Client: Which surface of the target does this nanobody cover? The target is the bifunctional adenosylcobalamin biosynthesis protein from a Gammaproteobacteria bacterium.

Target sequence: MIELIVGGARSGKSRYAEECALKFNDYPLYIATAEAGDREMARRIDQHQRRRGEQWRLIEEPLYLSQVLVKLKNSESAVVDCLTLWLSNWLCREDRQGWVDERERFLAVLKHIQGSLWLVSNETGMGVIPAGSLAREFVDESGKLHQDIAQQADTVTQMLCGIPNRIKTRNAG

Starting nanobody: EVQLVESGGGLVQAGESLRLSCAASGSIDSNAVMGWYRQPPGKQREGVAAIFPQGRLHYAESVKGRFAISKANAKNTVYLQMNSLRPEDTAVYYCKVHDDEDAYWGQGTQVTVSS

Computed backbone of the complex, before any changes:
Amino acid sequence: MIELIVGGARSGKSRYAEECALKFNDYPLYIATAEAGDREMARRIDQHQRRRGEQWRLIEEPLYLSQVLVKLKNSESAVVDCLTLWLSNWLCREDRQGWVDERERFLAVLKHIQGSLWLVSNETGMGVIPAGSLAREFVDESGKLHQDIAQQADTVTQMLCGIPNRIKTRNAG
Amino acid sequence: EVQLVESGGGLVQAGESLRLSCAASGSIDSNAVMGWYRQPPGKQREGVAAIFPQGRLHYAESVKGRFAISKANAKNTVYLQMNSLRPEDTAVYYCKVHDDEDAYWGQGTQVTVSS
Repeated sequence: MIELIVGGARSGKSRYAEECALKFNDYPLYIATAEAGDREMARRIDQHQRRRGEQWRLIEEPLYLSQVLVKLKNSESAVVDCLTLWLSNWLCREDRQGWVDERERFLAVLKHIQGSLWLVSNETGMGVIPAGSLAREFVDESGKLHQDIAQQADTVTQMLCGIPNRIKTRNAG
Repeated sequence: EVQLVESGGGLVQAGESLRLSCAASGSIDSNAVMGWYRQPPGKQREGVAAIFPQGRLHYAESVKGRFAISKANAKNTVYLQMNSLRPEDTAVYYCKVHDDEDAYWGQGTQVTVSS
């Protein structure tokens, strides 16, 4: 099952996703999209372990989320933190065909996702991004991506001031 | 402290249904996640279905569309309706309540599905 979690800076979206993943499965994957060296990766592992103990497995994947997620097993949970930085990583590479190809692979993997997945992303178009052609492209691509993911997700949750507001829920009827 | 008592397990044939019940005692936090876990023979325990705060339902992909989790708030009871059972659903099924501080487990109930 897939939950998309969107919110502004310091909205509690990452903590909410982490708590959900830990409450459903033991030893969830934390998939970081920030580019980091070995020291930064070690620092991220330490921060997660201090929050919830040694219950997390850290994966750094700044570009090819589809390749990581296709390997997610039915008994596993993962948090992707975050889609906004993932998109930024691609747009800064100046490889638009690579982004289009990866986005399509990612959306295809979501259709057949084996495990439980929490996707964290920033709300965009709230006026926090500077003007310019790249900034406008980022807002446009982020909006398209969120809509495509939300259509496949079982749940979409907006985080406001640390409070989850569900704007899409799928219940078995 | 929360105590959990499961019931409803047993031996059934493939394609049949079972309903598991979990009665919870004590005060359960409104932020608690209530759910079902299973441990297949020789495998690690895995999440099956959970009710998150505000009634959001989450299912493992292997049971989605076949299993339904629900709760009766007045009885502090969580149910798992298991339909179209398969031999691979054979496991000890555990009830779990997980709040922000602790996880509480039942003792488990055996479900065996014969071909």

Consultant: It covers the end of a helix carrying target C20, K23 and F24, neighboring strands carrying M1, E3, S116, W118 and R166, and loops around N25, N74 and D154. The binder uses framework residues as well as its three CDR loops. Numbering runs sequentially along each chain, without an antibody scheme. All structures and binding effects here are computed, and none has been tested by experiment.

Client: What happens to binding in the H58→L variant?

Consultant: It is predicted to fall sharply. Binder H58, in CDR2, nestles among target M1, F24, S116 and W118 and hydrogen bonds to S116. With leucine, the binder has no reliable placement. Despite its hydrophobic neighbors, this position seems to need a flat ring that can also hydrogen bond.

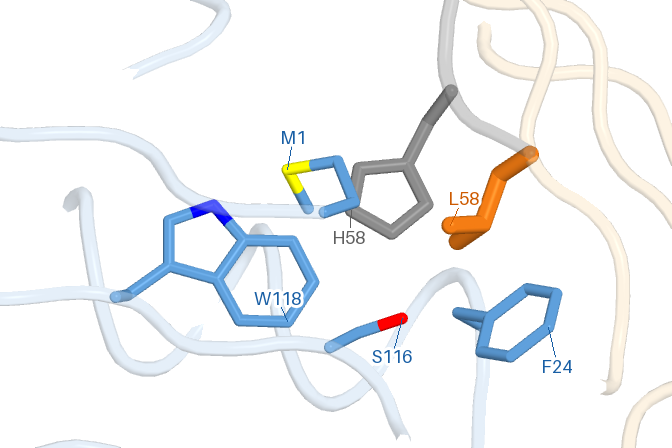
H58→L beside target M1, F24, S116 and W118, with the old side chain gray, the new one orange and target residues blue. Throughout, dashed lines are the polar contacts of just the one model drawn; some don't hold up in repeat predictions, and the text doesn't count them.

Client: Should I expect D100→N to boost binding?

Consultant: No, expect about the same, so the starting design remains the running best. In CDR3, binder D100 forms a salt bridge with target K23 but lies near the negative target E19. Neutral asparagine makes no lasting contact. Losing an attraction and a repulsion together may roughly cancel out.

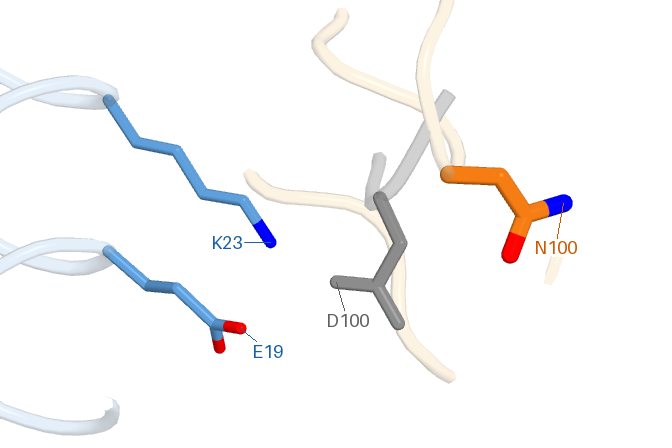
D100→N with target E19 and K23.

Client: Quick sanity check on N31→F: gain, loss, or wash?

Consultant: A large predicted loss. Binder N31, in CDR1, only grazes target K23, and the phenylalanine design gives no trustworthy complex. A bulky aromatic ring might disturb the loop, but so faint an original contact doesn't explain the drop.

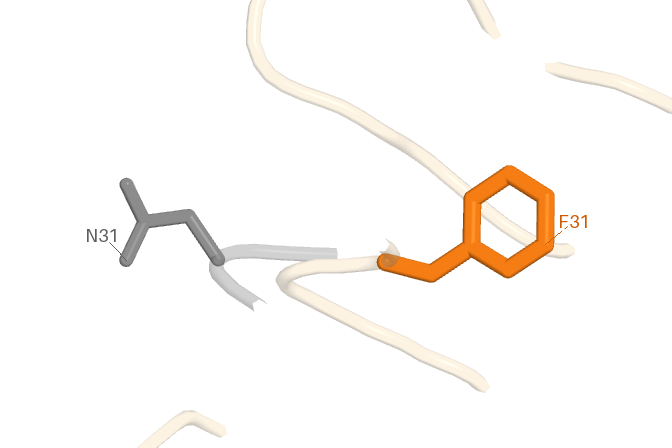
N31→F laid onto the earlier design's pose, with no target residue near enough to draw.

Client: Does the Q54→M variant show enhanced affinity over the running best?

Consultant: No, predicted affinity is greatly diminished. Binder Q54, in CDR2, just reaches target R166, while methionine's placement is uncertain. Methionine has a similar length but lacks the amide, so a polar tip may matter beside that charged arginine.

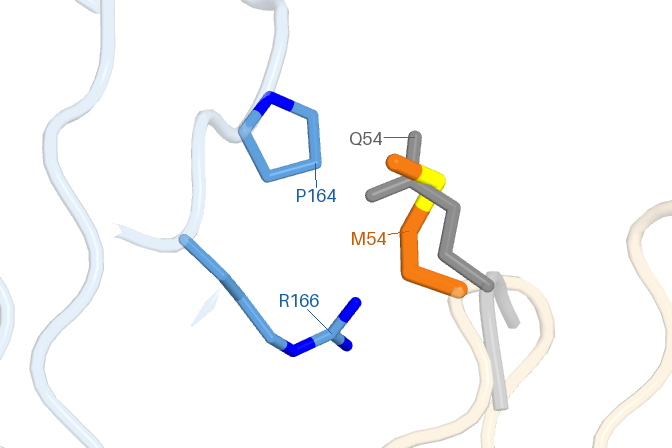
Q54→M overlaid on the earlier pose, with target P164 and R166.

Client: Up, down, or flat: binding after R56→K?

Consultant: Far down, by the prediction. Binder R56, in CDR2, forms a salt bridge with target E3 and rests against target T155 and R166, despite sharing the latter's charge. The lysine design has no dependable pose. Positive charge alone appears insufficient, and arginine's flat end, with several nitrogens available for hydrogen bonds, may be what fits.

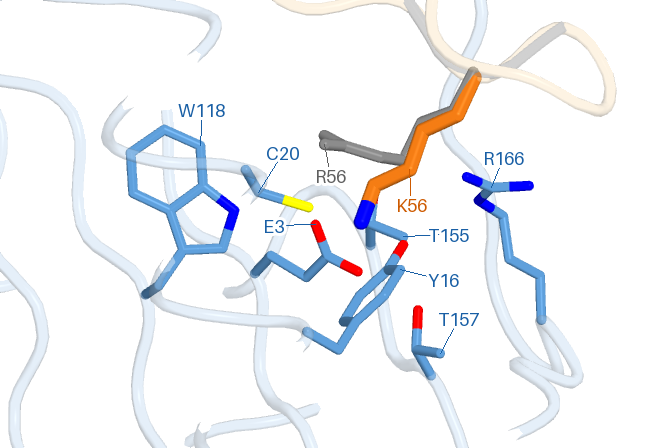
R56→K overlaid on the earlier pose, among target residues including E3, Y16, T155 and R166.

Client: What happens to binding with A50→I?

Consultant: It is expected to drop steeply. The small methyl group of binder A50, in CDR2, sits directly against target F24. No convincing arrangement emerges with isoleucine. Its branched side chain probably takes up room that the target's ring needs.

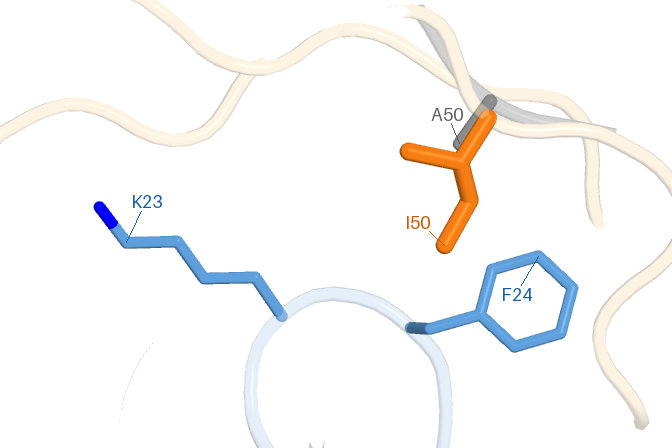
A50→I on the earlier pose, beside target K23 and F24.

Client: Should I expect a boost from L57→I?

Consultant: No, expect a decline. Binder L57, in CDR2, brushes target M1, N171 and A172, and isoleucine's contacts can't be assigned with confidence. The two side chains are the same size, so moving the branch next to the backbone may unsettle the stretch between binder R56 and H58.

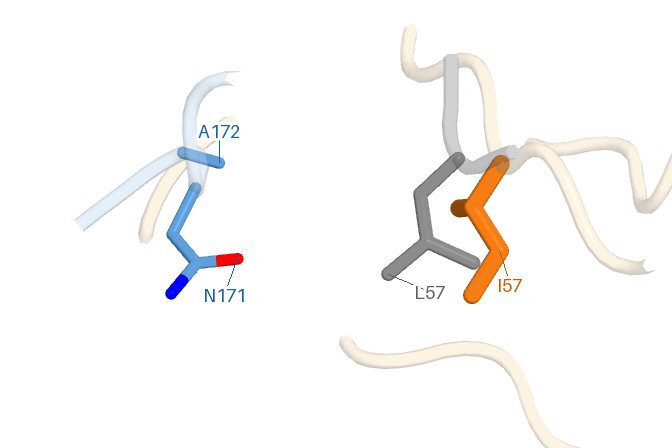
L57→I near target N171 and A172.

Client: And L57→A: gain, loss, or wash?

Consultant: A predicted loss, and a large one. Alanine removes most of the side chain that skims target M1, N171 and A172, and the complex becomes uncertain. Taken with isoleucine, this suggests that leucine's bulk and shape both matter, perhaps in supporting the binder's own CDR2.

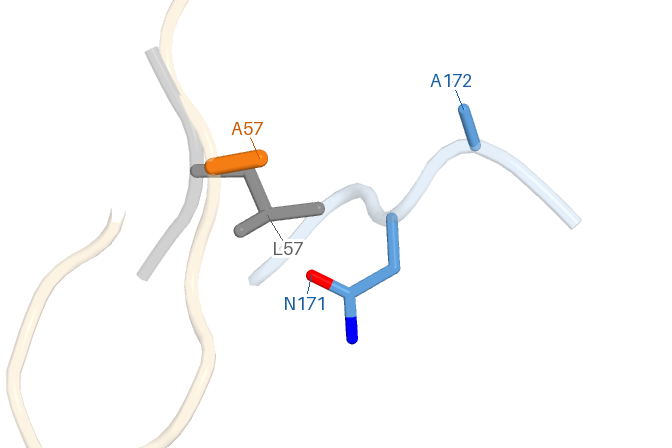
L57→A superimposed on the earlier pose, near target N171 and A172.

Client: Does G55→S enhance affinity over the running best?

Consultant: Yes, predicted affinity is enhanced, and this design becomes the running best. Neither glycine nor serine at this CDR2 position holds a steady contact with the target, so contacts don't explain the gain. Serine allows less backbone freedom and might help hold the loop in a useful shape.

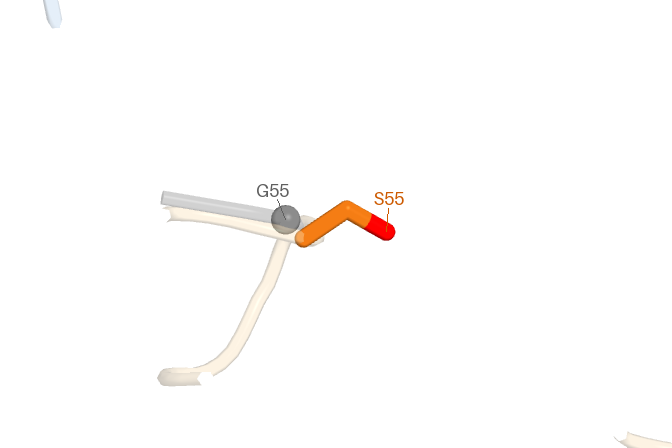
G55→S, with no target residue close enough to be shown.

Client: With S55 carried forward, is binding up, down, or flat after H58→E?

Consultant: Well down, in the prediction. Binder H58 still lies against target M1, F24 and W118 and hydrogen bonds to target S116. The glutamate design finds no reliable fit. Glutamate can accept hydrogen bonds, but burying its charge among those neighbors is probably costly, and like leucine it lacks the ring.

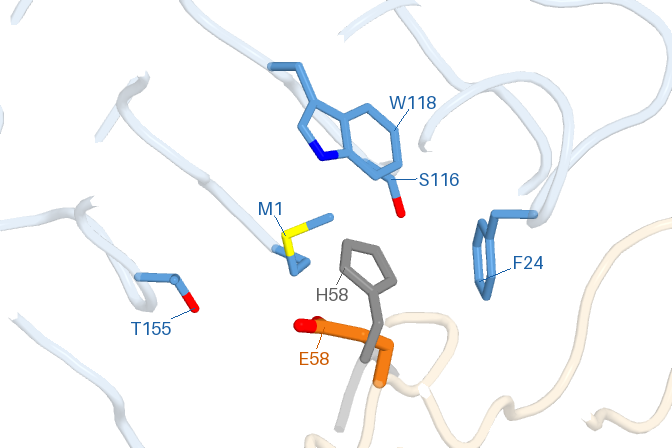
H58→E with target M1, F24, S116, W118 and T155.

Client: What happens to binding in the K96→I variant?

Consultant: Modelled binding falls a long way. Binder K96, at the base of CDR3, has only a glancing contact with target K23, and the isoleucine design can't be placed securely. That contact doesn't account for the result. The lysine may instead help organize the binder itself.

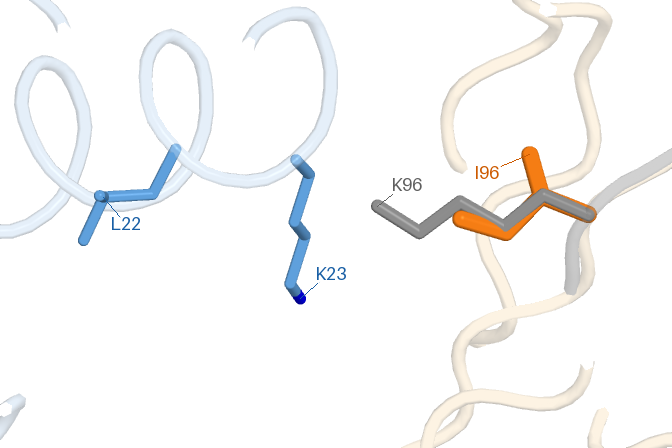
K96→I laid over the earlier pose, beside target L22 and K23.

Client: Should I expect F52→M to boost binding?

Consultant: No, expect a steep decline. Binder F52, in CDR2, presses against C20 on the target helix, whereas methionine leaves the binding geometry unresolved. Both side chains are hydrophobic, so the broad, rigid ring may offer a fit that a flexible chain cannot.

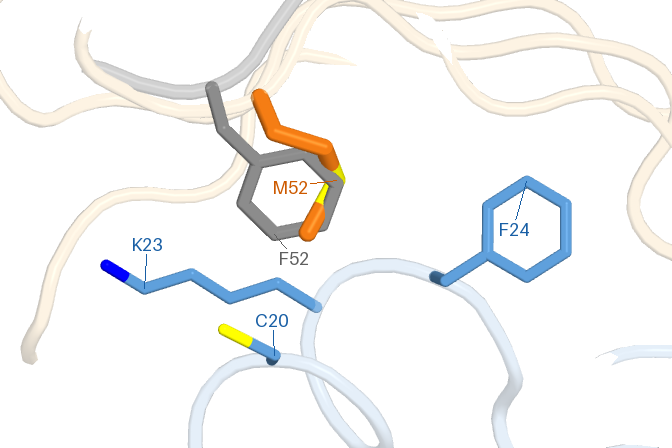
F52→M with target C20, K23 and F24.

Client: Quick check on L57→G: gain, loss, or wash?

Consultant: A heavy predicted loss. In the running best, binder L57 makes only a light contact with target M1, and glycine gives no credible pose. Removing the side chain also loosens the backbone. This agrees with the idea that leucine supports the loop, though its target contacts alone explain little.

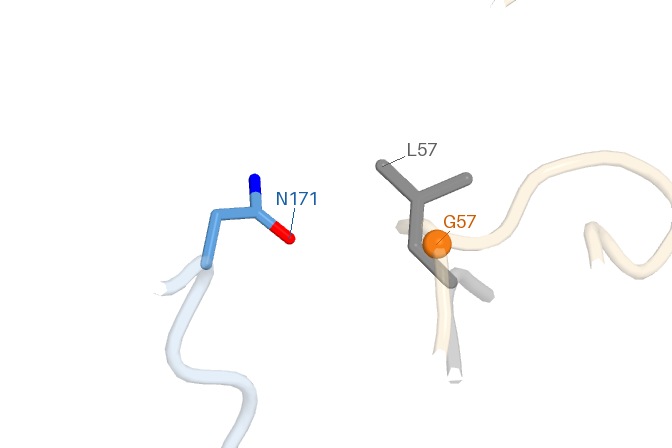
L57→G on the earlier pose, near target N171.

Client: Now that S55 is next door, does R56→K show enhanced affinity over the running best?

Consultant: No, computed affinity is again much diminished. Binder R56 still pairs with target E3 and leans on target R166, and lysine again yields no clear complex. The same result with either neighbor strengthens the inference that shape and hydrogen bond geometry count for more than simply keeping the charge.

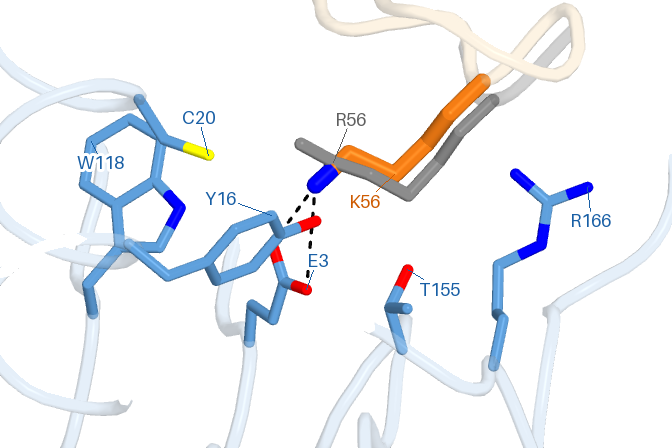
R56→K among target E3, Y16, C20, W118, T155 and R166.

Client: Up, down, or flat: binding after V33→T?

Consultant: Up, by the prediction, so T33 joins S55 in the running best. At this CDR1 position, both valine and threonine lie against target K23. Threonine keeps the branched shape while replacing a methyl with a hydroxyl, which may suit a neighboring lysine. Elsewhere, binder F52 gains contact with target K23 and binder A60 with target F24, while binder D100 loses its salt bridge to target K23. The benefit may come from this resettling around the helix.

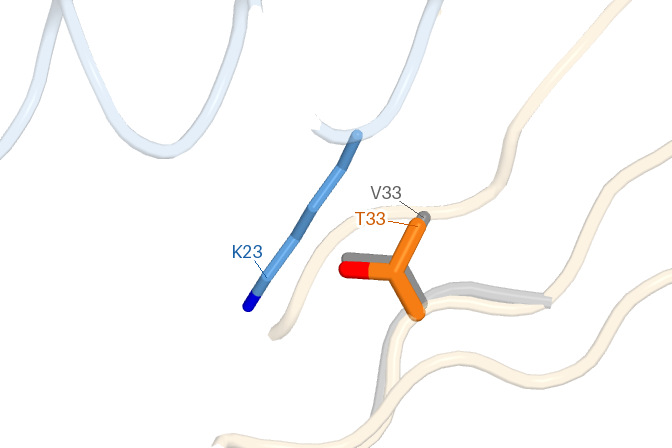
V33→T beside target K23.

Client: What happens to binding when R56→H is added to those two mutations?

Consultant: It is predicted to rise, making this the running best. Before the mutation, binder R56 has a salt bridge to target E3, a hydrogen bond to target Y16 and contact with target R166. Histidine hydrogen bonds to both E3 and R166 on the target and fits against its T155 and R166. Binder Q54 also gains a hydrogen bond to target R166, and binder Y59 meets target G173. A flat, mostly neutral ring can donate and accept hydrogen bonds, so it plausibly bridges the two opposite charges without the repulsion that arginine or lysine would bring.

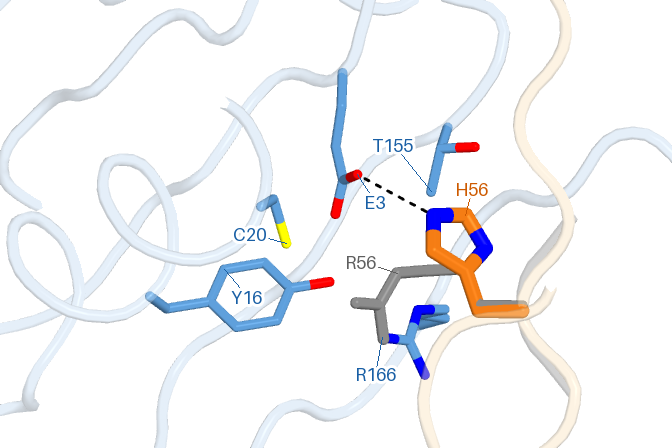
R56→H with target E3, Y16, C20, T155 and R166.

Client: Should I expect F52→V to improve on that?

Consultant: No, expect a large decline, which leaves the running best unchanged. Binder F52 still covers target C20, and the valine design has no settled placement. Valine is probably too short to fill that space. With methionine also faring poorly, hydrophobicity alone seems unable to replace the ring.

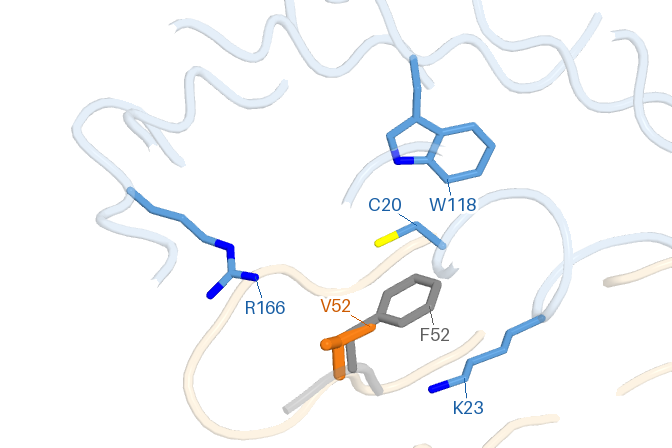
F52→V overlaid on the earlier pose, with target C20, K23, W118 and R166.

Client: Which design is best overall?

Consultant: The one combining V33→T, G55→S and R56→H. Its predicted binding is far better than the starting design's, and its interface is modelled with confidence.

Final sequence: EVQLVESGGGLVQAGESLRLSCAASGSIDSNATMGWYRQPPGKQREGVAAIFPQSHLHYAESVKGRFAISKANAKNTVYLQMNSLRPEDTAVYYCKVHDDEDAYWGQGTQVTVSS

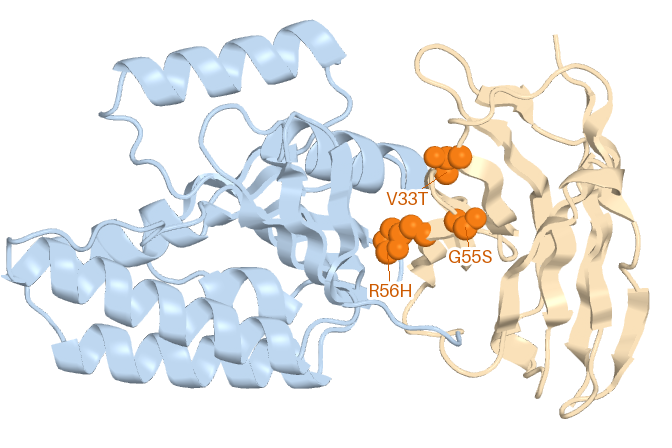
The whole final complex, with the target pale blue, the binder pale orange and the changed binder side chains T33, S55 and H56 as orange spheres.

Client: So what does this target want from a binder?

Consultant: The predictions favor a closely fitted CDR2. That means a small alanine at binder position 50 against target F24, an aromatic ring at 52 over target C20, and histidine at 58 to combine hydrophobic packing with a hydrogen bond to target S116. At binder position 56 they favor histidine linking target E3 and R166, with the amide of binder Q54 also engaging that arginine. Serine at 55 and leucine at 57 are preferred, possibly for loop shape, as is threonine at 33 in CDR1.

The framework carries much of the remaining interface, although these designs don't test alternatives there. Binder Y37 hydrogen bonds to the backbone of target K23 and joins binder A60 against target F24. Binder G47, E61 and S62 hydrogen bond to target N25, M1 and N74 respectively, and binder K64 forms a salt bridge with target D154.

On the binder, the predictions argue against extra bulk at 50, losing the ring at 52 or 58, lysine at 56, and shortening or rebranching L57. They also disfavor the hydrophobic replacements tried at N31, Q54 and K96, so a residue that hardly meets the target is not necessarily free to change.